Interviewer: The target is a bacterial tRNA/rRNA methyltransferase SpoU type domain-containing protein.

Target sequence: MADKRYSCIGLYNPKSPENVGSVMRAAGCYNVASVFYTGKRYERARDFITDTKKVHQDIPLIGIDDLKKIIPLGCIPVAVEMVEGARPLPEYTHPDRAIYIFGPEDGSLGKDVLEWCEDVIYIPTTGCMNLAATVNVVLYDRLAKGNNTRSGPKFG

Starting minibinder: DFEEILIEFEKKFLKFLAKKYPDGKTITVEQIREALEEYEKLFPAPLSEAQEYLEKNEFKDLLSIFRN

The two are predicted to dock like this:
Amino acid sequence: MADKRYSCIGLYNPKSPENVGSVMRAAGCYNVASVFYTGKRYERARDFITDTKKVHQDIPLIGIDDLKKIIPLGCIPVAVEMVEGARPLPEYTHPDRAIYIFGPEDGSLGKDVLEWCEDVIYIPTTGCMNLAATVNVVLYDRLAKGNNTRSGPKFG
Amino acid sequence: DFEEILIEFEKKFLKFLAKKYPDGKTITVEQIREALEEYEKLFPAPLSEAQEYLEKNEFKDLLSIFRN
């Protein structure tokens, strides 16, 4: 109840409403506080889908033109990207409060995004994973590590 | 207690923001600031208590928008 640990997700320019929907389901399973995204591709693709029934969402899904501007209080930005210098997820100690930043389905996070992320981690697999699968692996790794987290500069 | 108040305020505000802009449209910082001003009229207490903290905060975060 007094647990100050907090997680949220940032999706950089996602394309597929199916993937965003799967990320939202994962967010619900792992008690993620909110999901943010950038770009216009998800928005445009969603506009073409026949409206059958809006998925109920207790978790906010918010589009923003710049993810840096919506970082929740005290969250450490953690990029998930297979690049040189990234730390492997199994050896990573998650921050108490984190926003996990994931790249688009058909590309990577650019240097512009990586430069403002405090940490960069990767999942040591032999092949590329689907966006929603990657989110689930990171969130489960956080869950499995439990209280073994590190404090951020503002919330202890 | 103070941290819990800010965390709960932020969670409720983000839900308000998502309802105000429901159709997946990407919004601007100005729209977030306008929504925050509107929300604070409905629930006025927490940010006045946090103003000193927000003014000293060197990290970029959602509540820093409120300082403008």
């Amino acid at each position: 109840m007094a647990d100050k640990r907090y997680s949220c997700i940032g999706l950089y320019n996602p394309k597929s409403p199916e993937n965003v929907g799967s990320v939202m389901r994962a967010a619900g399973c792992y008690n993620v506080a909110s999901v943010f995204y950038t770009g216009k591709r998800y928005e445009r693709a969603r506009d073409f889908i026949t409206d059958t029934k809006k998925v109920h969402q207790d978790i906010p899904l918010i589009g923003i033109d710049d993810l840096k501007k919506i970082i929740p209080l005290g969250c450490i930005p953690v990029a998930v990207e297979m690049v040189e210098g990234a730390r492997p997820l199994p050896e990573y100690t998650h921050p108490d409060r984190a926003i996990y930043i994931f790249g688009p389905e058909d590309g990577s996070l650019g240097k512009d995004v990586l430069e403002w992320c405090e940490d960069v981690i990767y999942i040591p697999t032999t092949g590329c994973m689907n966006l929603a699968a990657t989110v689930n692996v990171v969130l489960y790794d956080r869950l499995a590590k439990g209280n073994n987290t590190r404090s951020g500069p503002k919330f202890g | 207690d103070f941290e819990e108040i800010l965390i709960e305020f932020e969670k409720k505000f983000l839900k308000f923001l998502a309802k105000k802009y429901p159709d997946g449209k990407t919004i601007t910082v100005e729209q977030i600031r306008e929504a925050l001003e509107e929300y604070e009229k409905l629930f006025p207490a927490p940010l006045s208590e946090a103003q000193e903290y927000l003014e000293k905060n060197e990290f970029k975060d959602l509540l820093s928008i409120f300082r403008n």

Designer: Every structure and binding outcome here is a computed prediction, not a measurement.

Interviewer: Is G24Y+E58V expected to keep, gain or lose binding?

Designer: It likely loses a great deal, and cannot be placed reliably. Binder loop residue G24 hydrogen-bonds through its backbone to target Y37, while binder E58 has no lasting contact. Tyrosine may crowd a loop suited to glycine.

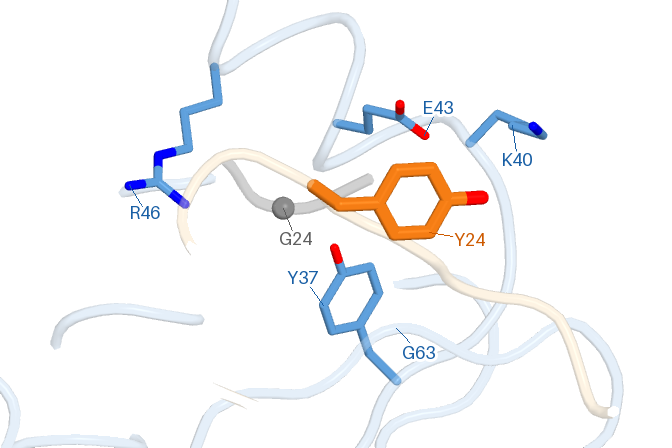
G24Y overlaid on the earlier pose near target Y37 and R46, with the old side chain gray, the new orange and target residues blue. The close-ups each come from a single predicted structure, whose polar contacts are dashed; the discussion ignores those that don't recur across predictions.

Interviewer: How does K15Y+E58D rank against the current lead, still the starting design?

Designer: Below it in predicted binding. In the binder's first helix, Y15 retains lysine's contact with target P60 and adds packing and a hydrogen bond at target D58. Binder position 58 stays unengaged, so the contacts don't explain the decline.

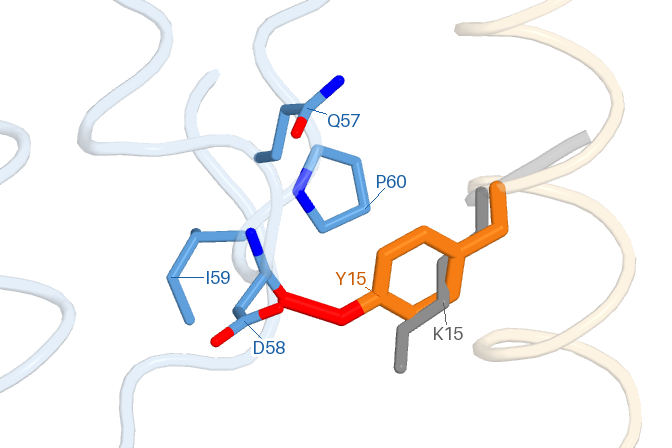
K15Y beside target D58 and P60.

Interviewer: Does K25I+I27P hurt binding?

Designer: Yes, in the prediction, and the binder's placement becomes uncertain. Binder K25 only grazes the target, but I27 pairs its backbone with target G63 and D65. Proline lacks an amide hydrogen, which could disrupt that pairing.

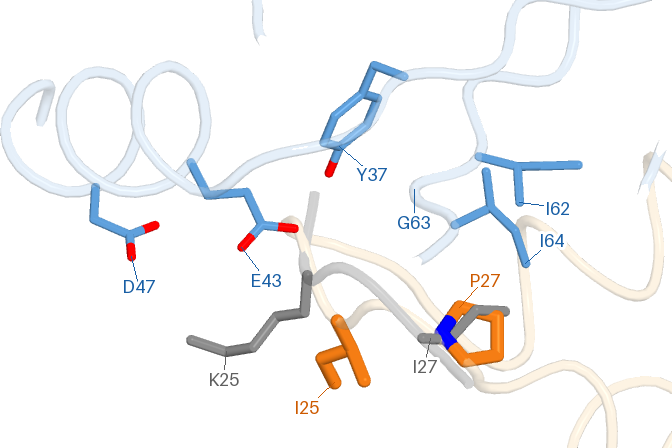
K25I+I27P near target Y37, I62 and G63.

Interviewer: Is K15E+P22A an improvement?

Designer: No, it is predicted to be on par. Binder E15 nearly lets go of target P60, and loop position 22 stays unengaged. Lysine's packing seems dispensable, though new contacts elsewhere may compensate.

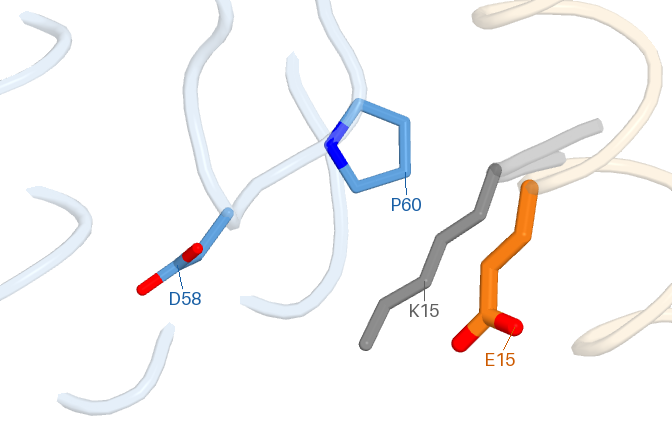
K15E beside target D58 and P60.

Interviewer: Should K15N+T26S keep, gain or lose binding?

Designer: It likely loses binding, with no dependable pose. Binder T26 hydrogen-bonds to target G39's backbone and rests against target G63 and I64. Serine lacks threonine's methyl and asparagine is shorter than lysine, so either could thin the packing.

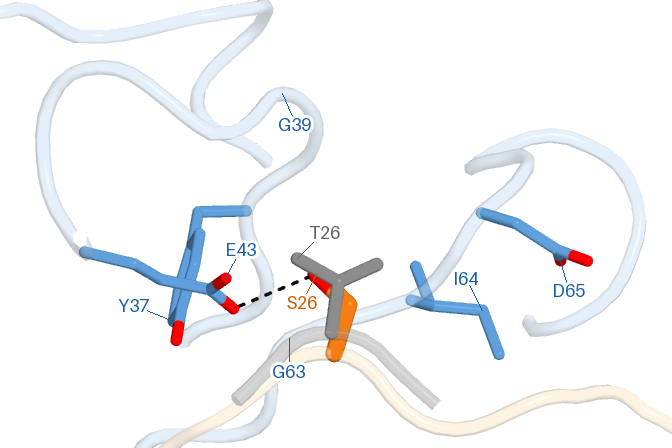
T26S near target G39, G63 and I64.

Interviewer: Where does E3R+E10Q rank?

Designer: Level with the current lead, as modelled. In the first helix, R3 still touches target F155. Q10 keeps target P72 but gives up glutamate's salt bridge to target R97 and hydrogen bond to target L73, suggesting neither is essential.

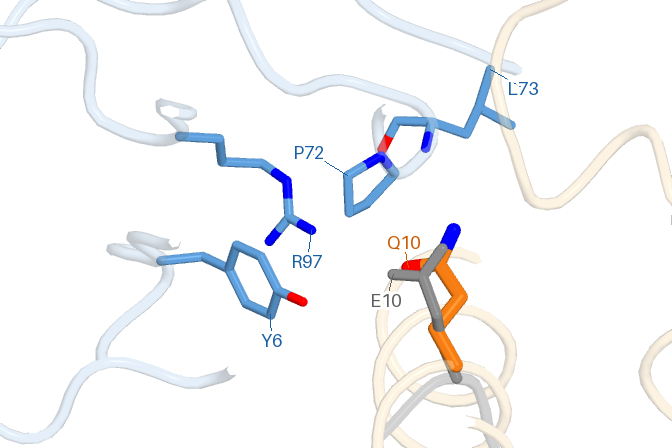
E10Q near target P72, L73 and R97.

Interviewer: Does E3F+V29W hurt?

Designer: No, predicted binding is essentially unchanged. Binder F3 reaches target L73 as well as F155, and W29, in the second helix, meets target K69 as valine does. The added bulk brings no evident benefit.

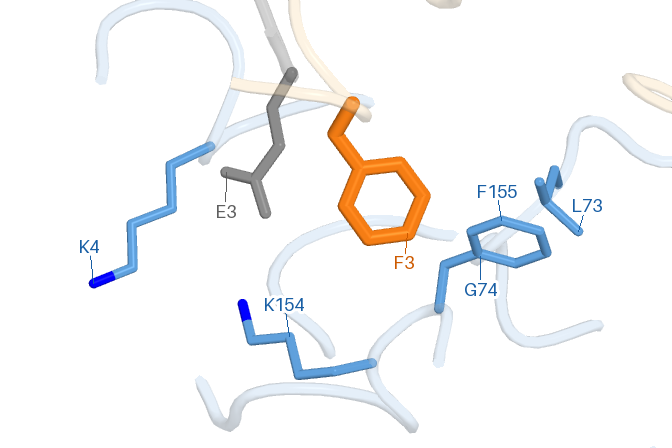
E3F near target L73 and F155.

Interviewer: Does G24E+I27W improve on the current lead?

Designer: No, it is a large predicted step backward, without a trustworthy pose. Both original loop residues bond to the target through their backbones, and larger side chains may prevent that close approach.

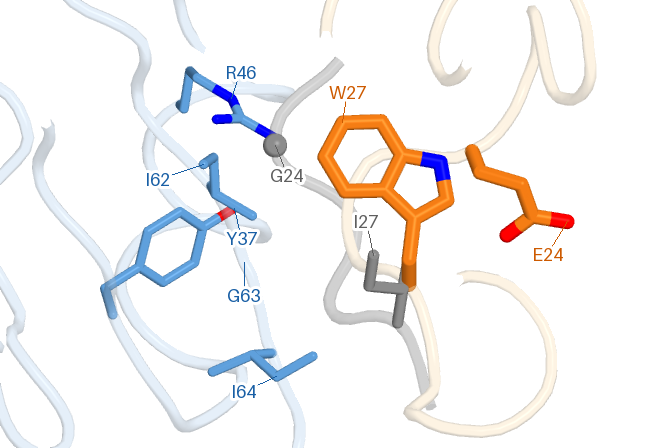
G24E+I27W near target Y37, R46 and G63.

Interviewer: What is expected of L6V+L14V?

Designer: A loss of binding, and an unsettled placement. Binder L6 lies against target L73, and L14 against target F36, P60 and I62. Valine may reach these hydrophobic surfaces poorly, and it is less suited to a helix.

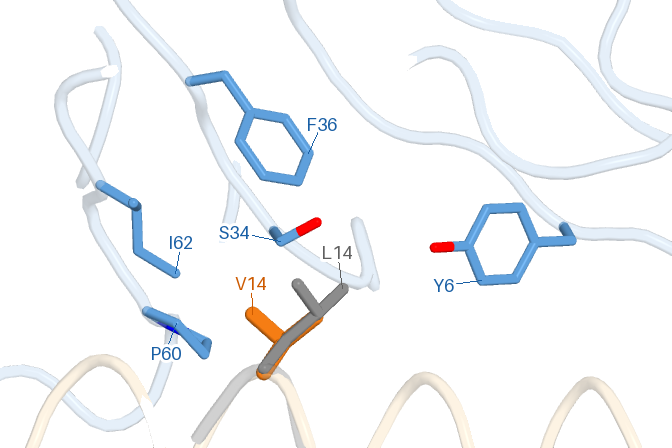
L14V near target F36, P60 and I62.

Interviewer: How does E10Y+L17W rank?

Designer: Level in the prediction. Binder Y10 trades its polar links with target R97 and L73 for packing on target Y6 and F36 and a hydrogen bond to target I70's backbone. Nearby, W17 extends from target I62 to I64. The gains may simply offset the losses.

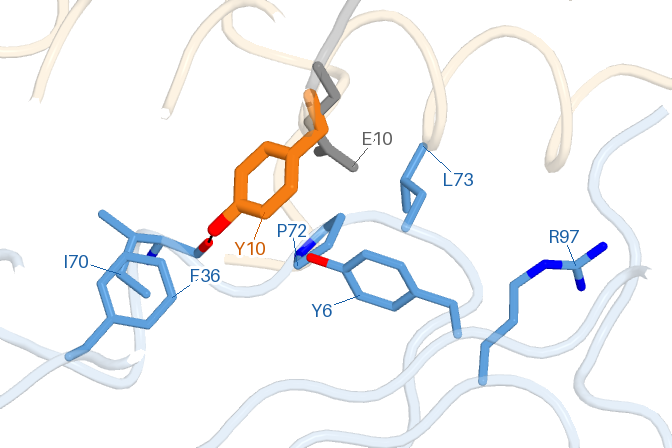
E10Y near target Y6, F36 and I70.

Interviewer: Does E10Y+L62I hurt binding?

Designer: No, computed binding hardly moves. Binder Y10 again reaches target Y6 and I70. In the fourth helix, isoleucine loses leucine's packing on target I70 and backbone bond to target I71, apparently at little net cost.

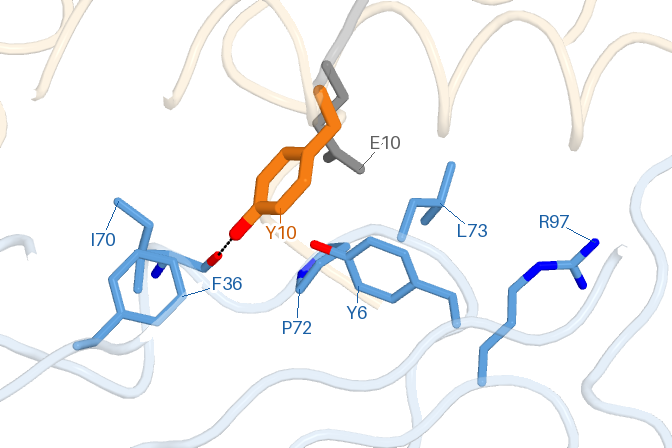
E10Y near target Y6, I70 and P72.

Interviewer: Is E10Q+T26K an improvement?

Designer: Yes, a large predicted one, and this candidate becomes the current lead. Binder K26 preserves threonine's contacts and adds salt bridges to target E43 and D65. Q10 drops the bridge to target R97 but holds target P72 and L73. A long, positive side chain between acids is a plausible explanation, though neither replacement is tested alone.

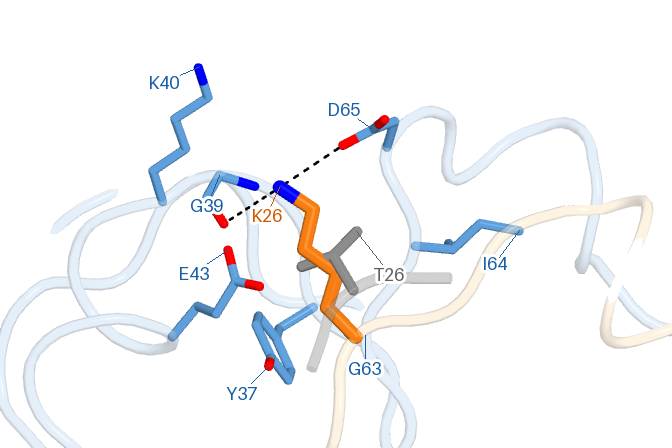
T26K near target G39, E43 and D65.

Interviewer: From this new lead, should I7L+G24D keep, gain or lose binding?

Designer: It likely loses heavily. Binder L7 keeps target Y6 and R97 but leaves target K4. D24 retains its backbone bonds and gains a salt bridge to target K54, yet binder K25 loses its backbone pairing with target G63. Replacing glycine may distort the loop.

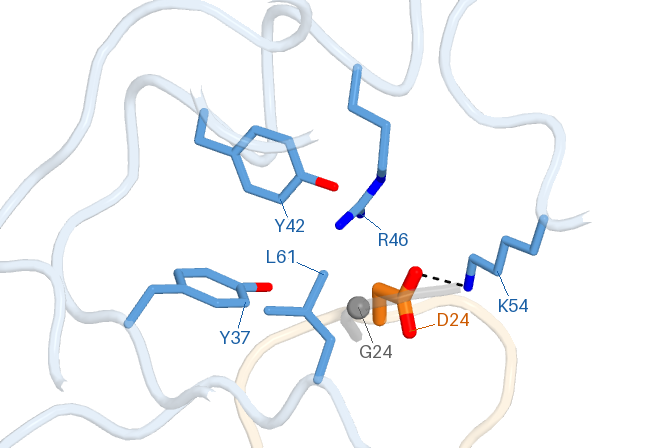
G24D near target Y37, R46 and K54.

Interviewer: Where does K15F+I27N rank?

Designer: Far below the current lead in the prediction, with no reliable placement. Binder K15 touches target P60, while I27 packs against target I62 and pairs with target G63. Polar asparagine may suit that nonpolar spot badly, though phenylalanine could also contribute.

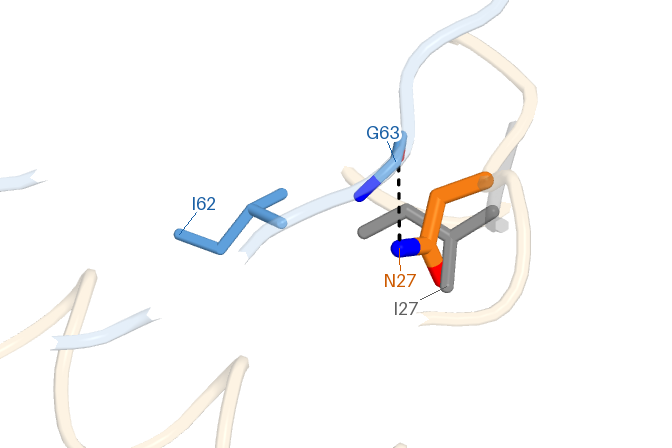
I27N beside target I62 and G63.

Interviewer: Does E3Y+Q10E hurt?

Designer: Yes, predicted binding falls. Binder Y3 reaches target F155 and P153 but forfeits salt bridges to target K4 and R97. E10 bridges to target R97 while losing target P72 and L73. Either trade could be responsible.

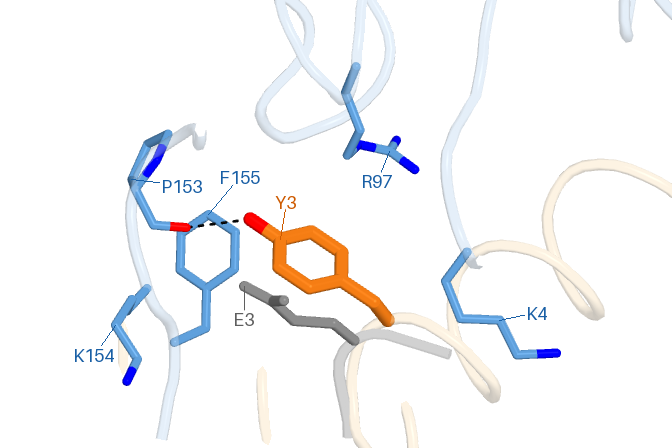
E3Y near target K4, R97 and F155.

Interviewer: Is I32F+I65V an improvement?

Designer: Yes, predicted binding improves, making this the current lead. In the second helix, F32 spans target I64 and I70, where isoleucine reaches only I70. In the fourth, V65 keeps the backbone bond to target L73. The ring may fill the hydrophobic patch better, though the replacements share the credit. Binder K26 loses its bridge to target D65.

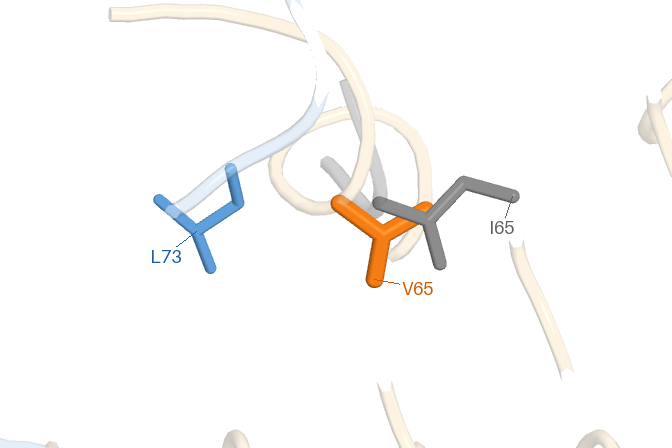
I65V beside target L73.

Interviewer: What is expected of A50I+K60L?

Designer: It likely keeps the same binding. Neither binder position, in the third helix and the following loop, engages the target steadily before or after, so added hydrophobicity presumably finds no partner.

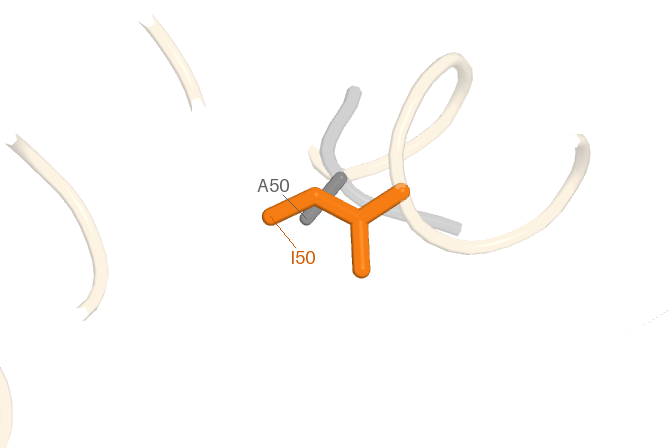
A50I, with no target residue close enough to draw.

Interviewer: How does L14R+F59Y rank?

Designer: Far below the current lead, as computed. Binder R14 hydrogen-bonds to target S34 and touches target F36 and I62, but leaves target P60. Loop residue Y59 keeps target L73 and loses F155. A charge amid hydrophobic residues is plausibly costly, although the tyrosine may matter too.

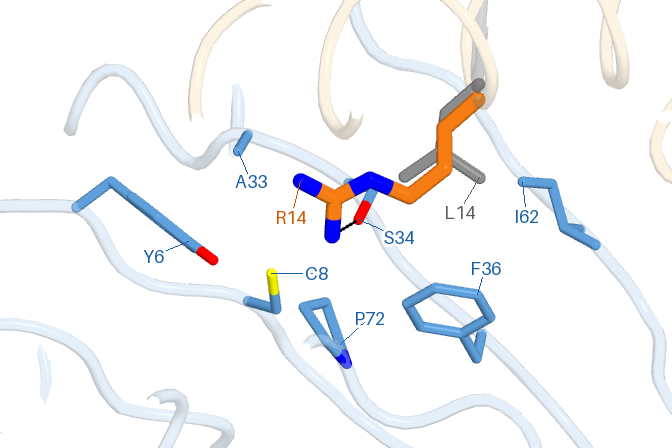
L14R near target S34, F36 and I62.

Interviewer: Which design is best overall?

Designer: The one carrying E10Q+T26K+I32F+I65V, predicted to bind far better than the start, with a confidently modelled interface.

Final sequence: DFEEILIEFQKKFLKFLAKKYPDGKKITVEQFREALEEYEKLFPAPLSEAQEYLEKNEFKDLLSVFRN

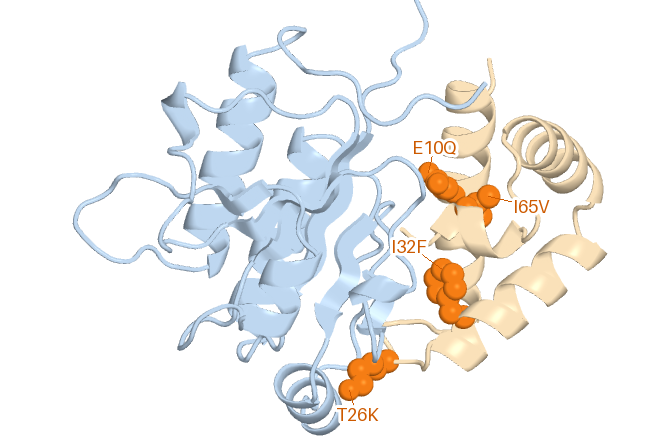
The final complex, with the target pale blue, the binder pale orange and side chains changed from the start as orange spheres.

Interviewer: What does this target want from a binder?

Designer: The predictions favor a loop lying closely along target Y37 and G63 to D65, with glycine at binder 24, lysine at 26 facing target E43, and isoleucine at 27 with its backbone free to pair. They favor hydrophobic coverage too: leucine at binder 6 and 14 against target L73, F36 and P60, phenylalanine at 32 over target I64 and I70, and phenylalanine at 59 by target F155. Glutamine suits binder 10, and valine at 65 preserves the backbone bond to target L73.

They argue against replacing binder G24 or I27 and against shortening or charging L14, with the caution that every replacement comes paired with another. Extra bulk or an extra salt bridge does not by itself promise better predicted binding.